Our target was the 14 kDa phosphohistidine phosphatase.

Target sequence: MADALSKVPDVDIDPEGVSKYIQVNLKVKGGNDHKVIVRGTKTAEYHNHIFQKVNPAMEALGLECNCLGGGKIDHNNTEKKLRVFGESTAYGKADHAVTVEKLKCVFKDYEITME

Starting minibinder: GPPPPSPESAAEARRKKLAQLYVDLSVIRRRLAKARREGDPAMIRKVLAIMRYAKRLIEEVKAQ

Predicted starting complex, target first:
Amino acid sequence: MADALSKVPDVDIDPEGVSKYIQVNLKVKGGNDHKVIVRGTKTAEYHNHIFQKVNPAMEALGLECNCLGGGKIDHNNTEKKLRVFGESTAYGKADHAVTVEKLKCVFKDYEITME
Amino acid sequence: GPPPPSPESAAEARRKKLAQLYVDLSVIRRRLAKARREGDPAMIRKVLAIMRYAKRLIEEVKAQ
């Protein structure tokens, strides 16, 4: 059960650009194990489009999704900077502090800020 | 800074913003229906607050 969670990356965002992002709680069906993941892409026109892709992929792994909120991420790969800001009208504002901590684990030597 | 957008460009931006807000509202309505079916009062309260905010944004954009 916890093995499915460990196989899902905590963060999956585009390598550069300004993206919509969502913060999603994943829970193992029939158990108490859970974690928060961050998903973002600059090609999503709406935050819901990101959820529509993430949700069935997680369901196939036996994981239940609960979108906690959204926002935007400005990923400047050249300058090694990430800026987390904004909100989703449909999902509300994500807790950007949680997203920042997740990003720090993946993007070493980056300047990571939130608004 | 840059010059203000033309009236035509401003009108198109407004129409696009309204279309986006109506898509958001449809998502919010589905979330509310789910929270009610599941009997989740905390989620019902959260989604109702999100819905009120989205409706205010729609009215503000219409008034421009």

Every structure and effect I describe was computed by a predictive model, and none was measured.

We began with a mutant that changed binder Ile28 to Leu, Arg31 to Val, Met43 to Thr and Ile50 to Trp. Judged against its parent, meaning the best design so far, its predicted hold on the target was far looser. No reliable pose emerged. In the parent, Ile28 had rested on target Ala90, while Arg31 hydrogen-bonded to the Ala90 backbone and packed against target Tyr91. Valine cannot make that bond, and tryptophan may have crowded the same target loop, but we could not single out a cause.

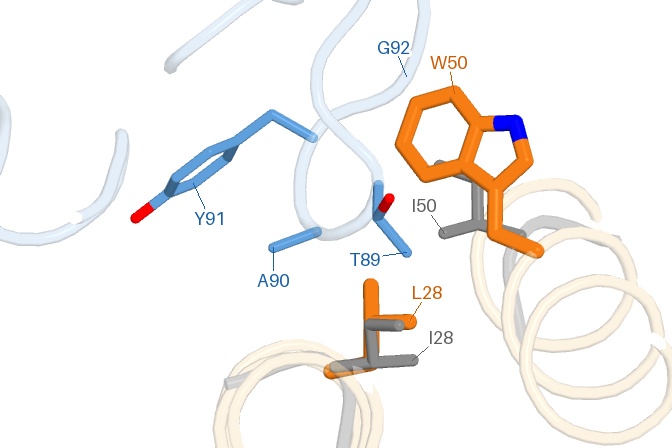
Ile50 to Trp and Ile28 to Leu on the parent's pose near target Thr89 through Gly92, with old side chains gray, new ones orange and target residues blue. Dashes in these pictures mark polar contacts in a single prediction; the discussion ignores those that don't recur across predictions.

Introducing Asp24 to Leu in the binder's first helix sharply lowered predicted binding. The aspartate had lain against target Thr89 and Ala90, and with leucine the model could not settle on a complex. Perhaps that stretch of loop preferred a small, polar neighbor to a bulkier, greasy one.

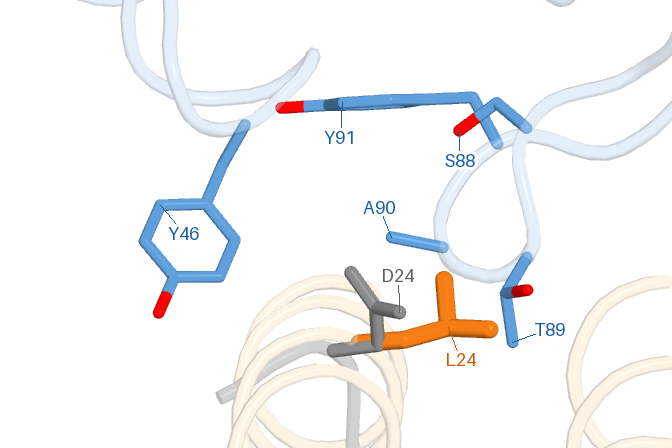
Asp24 to Leu on the parent's pose, with target Tyr46 and Ser88 through Tyr91.

The next mutant combined Leu21 to Phe, Val27 to Ala, Arg30 to Ala and Tyr53 to Arg. For predicted binding, the set was highly detrimental. It did gain contacts: Phe21 packed on target Thr89, and Arg53 formed a salt bridge with target Glu87. But where Val27 had touched target Asn48, Ala90 and Tyr91, alanine reached only Asn48, and position 30 lost its faint contact with that asparagine. The lost packing may have outweighed the gains, though nothing isolated it.

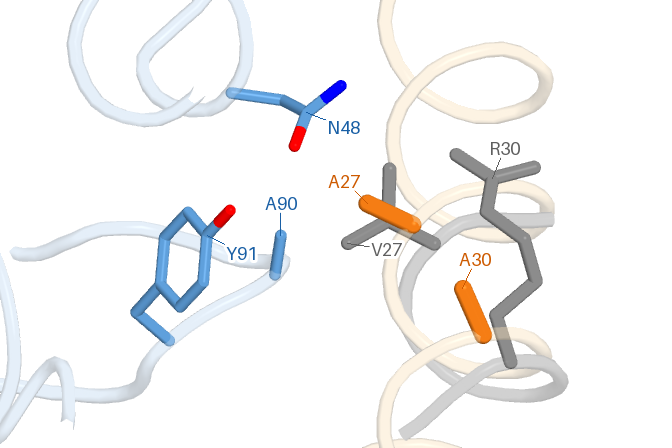
Val27 to Ala and Arg30 to Ala, with target Asn48, Ala90 and Tyr91.

Then came Leu57 to Ile, in the binder's second helix. Versus the parent, it was predicted to bind much worse. Leu57 had only grazed target Thr89, so the contacts hardly explained why the mutant had no dependable pose. Isoleucine branches close to the backbone and might have disturbed the binder's own packing.

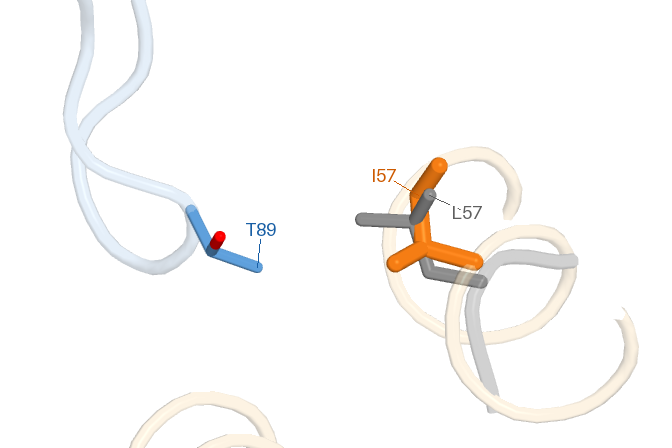
Leu57 to Ile on the parent's pose, beside target Thr89.

With binder Lys46 changed to Gly, the computed affinity was far lower than the parent's. The lysine had donated a hydrogen bond to the backbone of target Leu68, and the mutant could not be placed with confidence. Notice that glycine both removes a side chain and tends to loosen a helix, so this did not establish that the bond mattered.

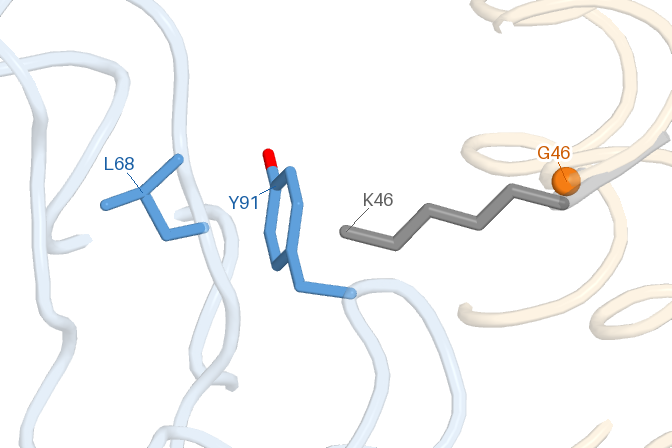
Lys46 to Gly, with target Leu68 and Tyr91.

Where binder Val23 was changed to Tyr, predicted affinity climbed steeply. Valine had packed only on target Tyr46. Tyrosine kept that contact, added packing on target Asn48, and hydrogen-bonded to Asn48 and His49. It apparently suited this patch because it offered a broad ring for packing and a hydroxyl for the polar side chains beyond valine's reach. This mutant became the parent.

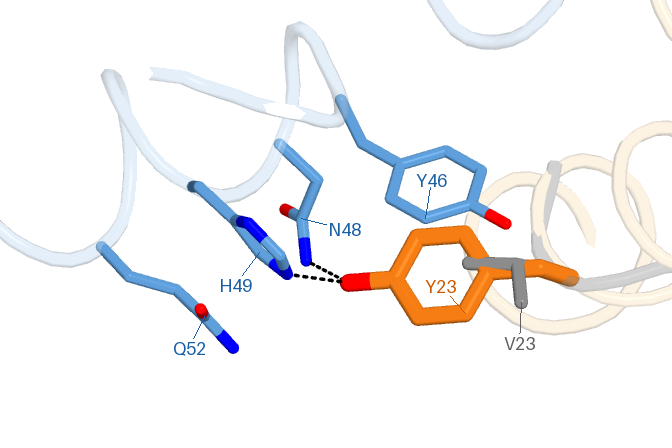
Val23 to Tyr, with target Tyr46, Asn48, His49 and Gln52.

The following mutant carried Tyr23 to Ser, Asp24 to Asn, Ile28 to Val and Met43 to Leu. Its modelled grip was much weaker than the new parent's. No trustworthy pose remained to inspect. Serine has a hydroxyl too, but was presumably too short to span target Tyr46, Asn48 and His49. The substitutions at 24 and 28 also altered residues lying on target Ala90, so the blame could have been shared.

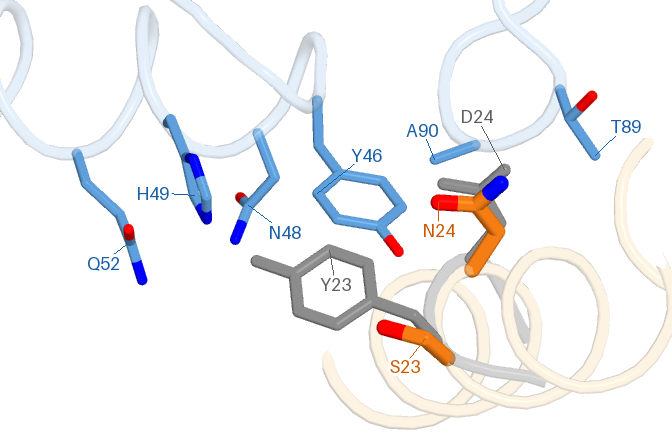
Asp24 to Asn and Tyr23 to Ser on the parent's pose, with target Tyr46, Asn48, His49, Gln52, Thr89 and Ala90.

Introducing Ile28 to Ser, Met43 to Ile, Lys46 to Ile and Ala54 to Arg greatly reduced predicted binding. Here the binder docked differently. Position 28 left target Ala90, and position 46 gave up target Leu68. Both new isoleucines packed on target Tyr46, with Ile43 also on Thr89 and Ile46 on Asn48, while Arg54 hydrogen-bonded to the backbone of target Cys67. These new contacts belonged to another arrangement, and evidently did not make up for the old one.

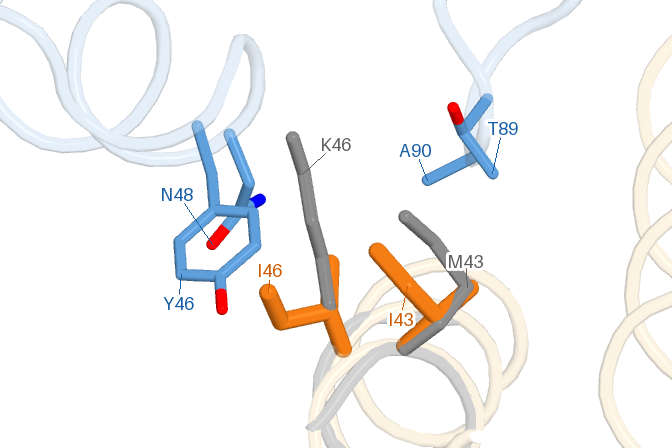
Lys46 to Ile and Met43 to Ile, with the old binder laid onto the new pose near target Tyr46, Asn48, Thr89 and Ala90.

Next was binder Arg31 to Lys, which the model found severely detrimental to binding. In this parent, the arginine hydrogen-bonded to the backbones of target Cys67 and Ala90 and packed on Tyr91. Lysine kept the charge, yet yielded no convincing complex. I inferred that the site needed arginine's flat guanidinium group, which can donate hydrogen bonds in several directions while lying against a ring.

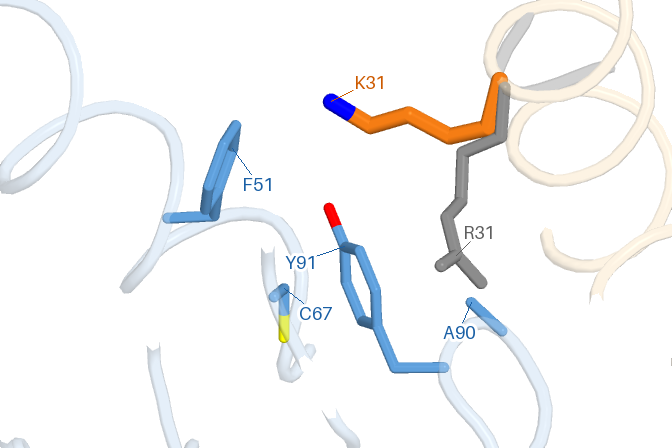
Arg31 to Lys on the parent's pose, with target Phe51, Cys67, Ala90 and Tyr91.

Another mutant brought together Ala19 to Lys, Tyr23 to Asn, Val27 to Phe and Leu57 to His. It was expected to bind far worse than the parent. Its placement was uncertain, so we could reason only from the old contacts. Asparagine removed the ring that lay on target Tyr46 and Asn48, and phenylalanine may have overfilled valine's space among target Asn48, Ala90 and Tyr91. The other substitutions could also have contributed.

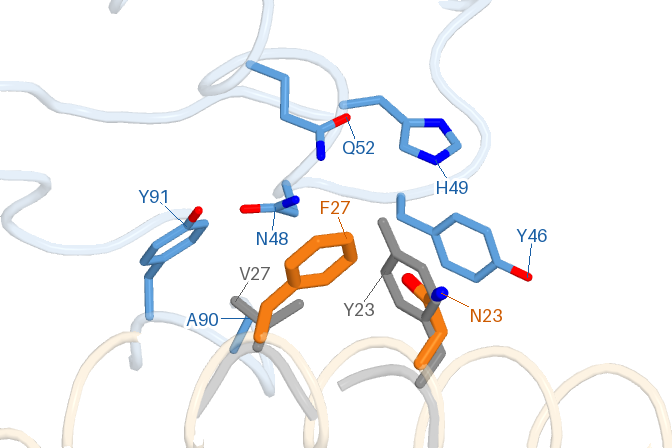
Val27 to Phe and Tyr23 to Asn, with target Tyr46, Asn48, His49, Gln52, Ala90 and Tyr91.

For the mutant with Gln20 to Val, Asp24 to Gln, Val27 to Leu and Ile50 to Phe, affinity again appeared much lower in the prediction. The model found no clear way to dock it. Gln20 had packed on target Tyr46, while the other positions lined the target loop from Thr89 to Gly92, with Ile50 by now against Tyr91 and Gly92. All those facing the loop grew larger, which suggested crowding without showing where.

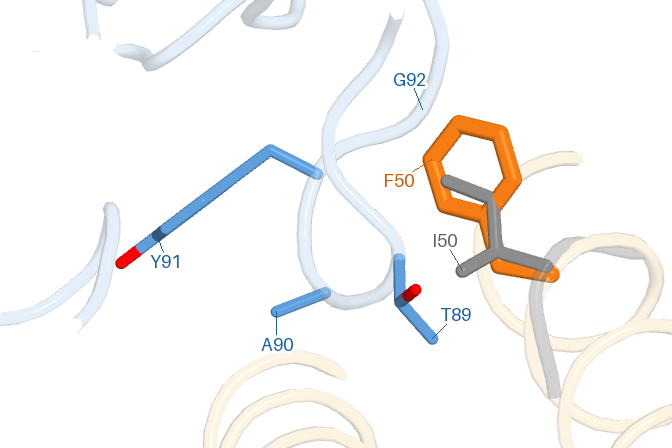
Ile50 to Phe on the parent's pose, with target Thr89 through Gly92.

Where binder Val61 became Ala, computed affinity was essentially preserved. Neither residue made lasting contact with the target, so trimming this part of the second helix cost little. We kept the parent.

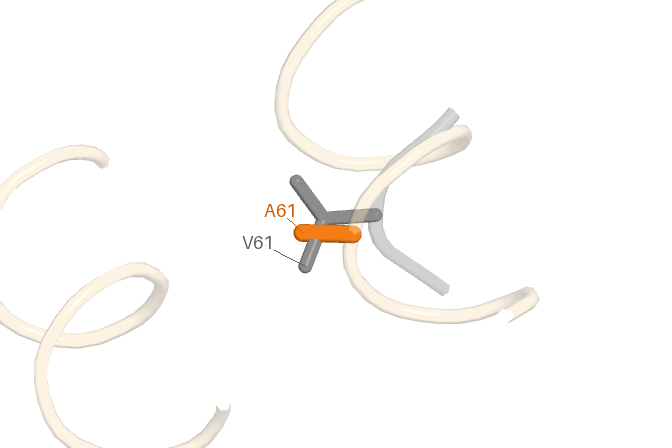
Val61 to Ala, with no target residue near enough to draw.

Binder Leu21 to Met gave a far looser predicted hold than the parent's. Leucine had just brushed target Thr89, and methionine had no stable contact. So small a difference did not explain so large a drop, although leucine might have helped hold the binder's helices in place.

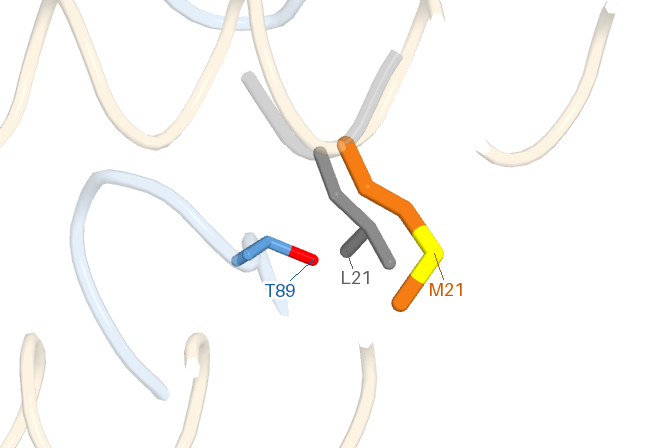
Leu21 to Met, beside target Thr89.

Introducing Met43 to Leu on its own left predicted binding about intact. The binder's methionine had made glancing contact with target Asn66, and leucine lost it. That contact seemed dispensable, which made this substitution an unlikely culprit in the earlier mutant that included it. The parent stayed.

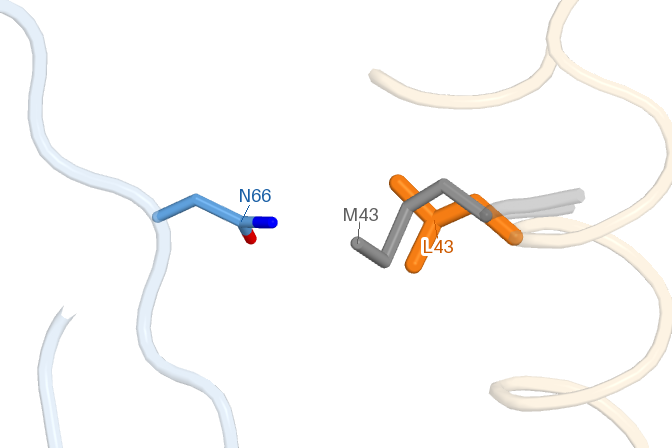
Met43 to Leu, beside target Asn66.

Binder Lys46 to Ala was roughly neutral for modelled binding and was not carried forward. The hydrogen bond to the backbone of target Leu68 disappeared at no evident cost. Now recall the glycine at this position. Alanine favors a helix, so glycine's flexibility looked a likelier explanation than the missing bond. However, that earlier parent lacked Tyr23 and may simply have been more fragile.

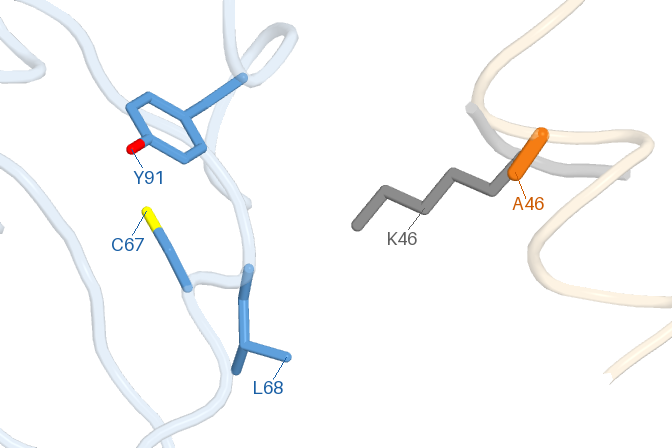
Lys46 to Ala, with target Cys67, Leu68 and Tyr91.

The next mutant combined Ser6 to Pro, Ala19 to Arg, Gln20 to Glu and Ile50 to Leu. Versus the parent, it was predicted to bind better. Binder Glu20 retained the packing on target Tyr46 and added a salt bridge to target Lys20, a pairing that neutral glutamine could not offer. Arg19 skimmed target Glu45 and Tyr46, and Pro6 made no steady contact. Leu50 kept target Tyr91 but let go of Gly92.

Elsewhere, binder Leu21 and Ile28 settled against target Thr89, and binder Tyr53 against target Glu87. The salt bridge was an appealing explanation, but no substitution was tested alone. All four went forward in the new parent.

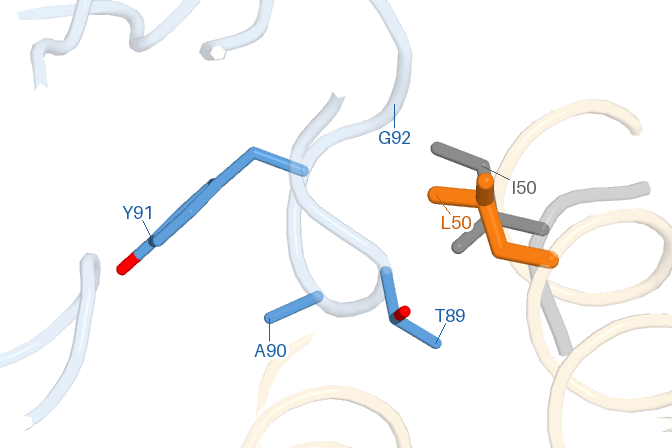
Ile50 to Leu, with target Thr89 through Gly92.

With binder Arg30 changed to Gln, computed affinity seemed about the same as the parent's. A marginal contact with target Asn48 vanished, as did the bond from binder Lys46 to target Leu68. Neither appeared to contribute much, and the parent was retained.

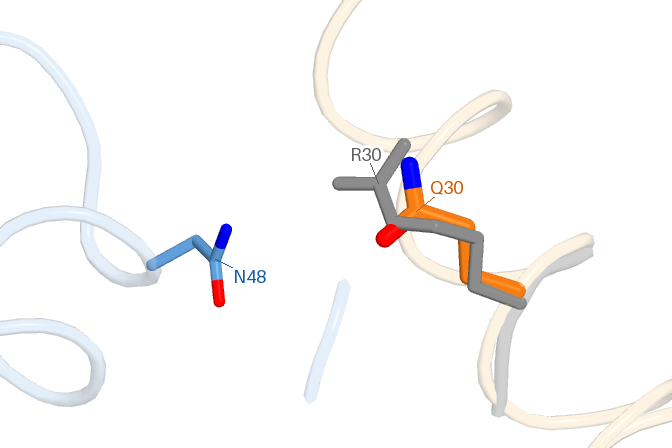
Arg30 to Gln, beside target Asn48.

Where binder Lys46 became Arg, predicted affinity was largely unchanged. Arginine kept the charge but lost the bond to target Leu68 and found no regular partner. As with alanine, a helix-friendly residue seemed to be enough, and we did not adopt the substitution.

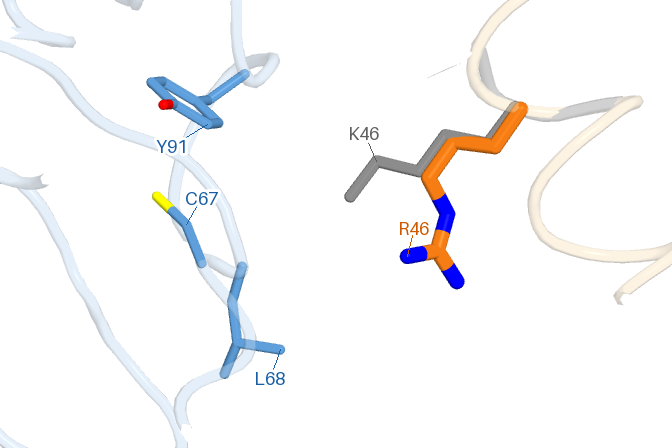
Lys46 to Arg, with target Cys67, Leu68 and Tyr91.

The best design overall therefore carried Val23 to Tyr, together with Ser6 to Pro, Ala19 to Arg, Gln20 to Glu and Ile50 to Leu. It was predicted to bind far better than the starting design, and the model was confident in its interface.

Final sequence: GPPPPPPESAAEARRKKLRELYYDLSVIRRRLAKARREGDPAMIRKVLALMRYAKRLIEEVKAQ

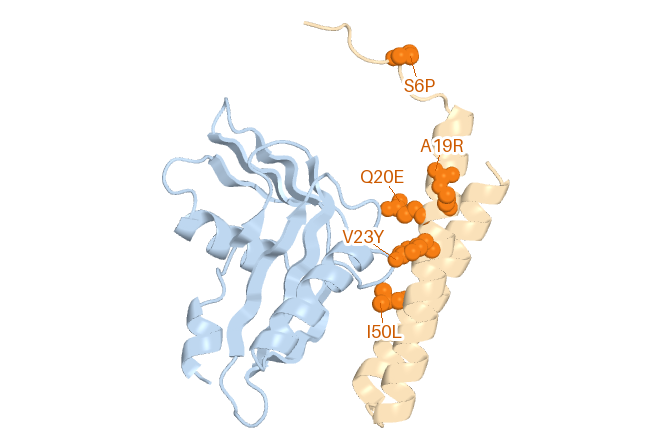
The whole final complex, with the target pale blue, the binder pale orange and the side chains that differ from the start as orange spheres.

So what did this target want? The predictions favored a binder whose first helix covered two neighboring patches. At target Tyr46, Asn48 and His49, they most clearly favored tyrosine at binder position 23, for both packing and hydrogen bonding. Glutamate at binder position 20 complemented target Lys20, although its benefit was seen only in combination.

Along the target loop from Thr89 to Tyr91, they favored arginine at binder position 31 to bond to the backbone, the small, polar Asp24, and modest aliphatic side chains at 27, 28 and 50, with the evidence for those three coming from combined substitutions. Binder Tyr53 completed the interface by packing on and hydrogen-bonding to target Glu87. Leucines at binder positions 21 and 57 were worth keeping despite their light contacts, whereas positions 30, 43, 46 and 61 tolerated some change.

The predictions argued against glycine at binder position 46, leucine at 24 and lysine in place of Arg31. More tentatively, they also argued against shrinking Tyr23 or Val27 and against pushing bulkier side chains into the target loop.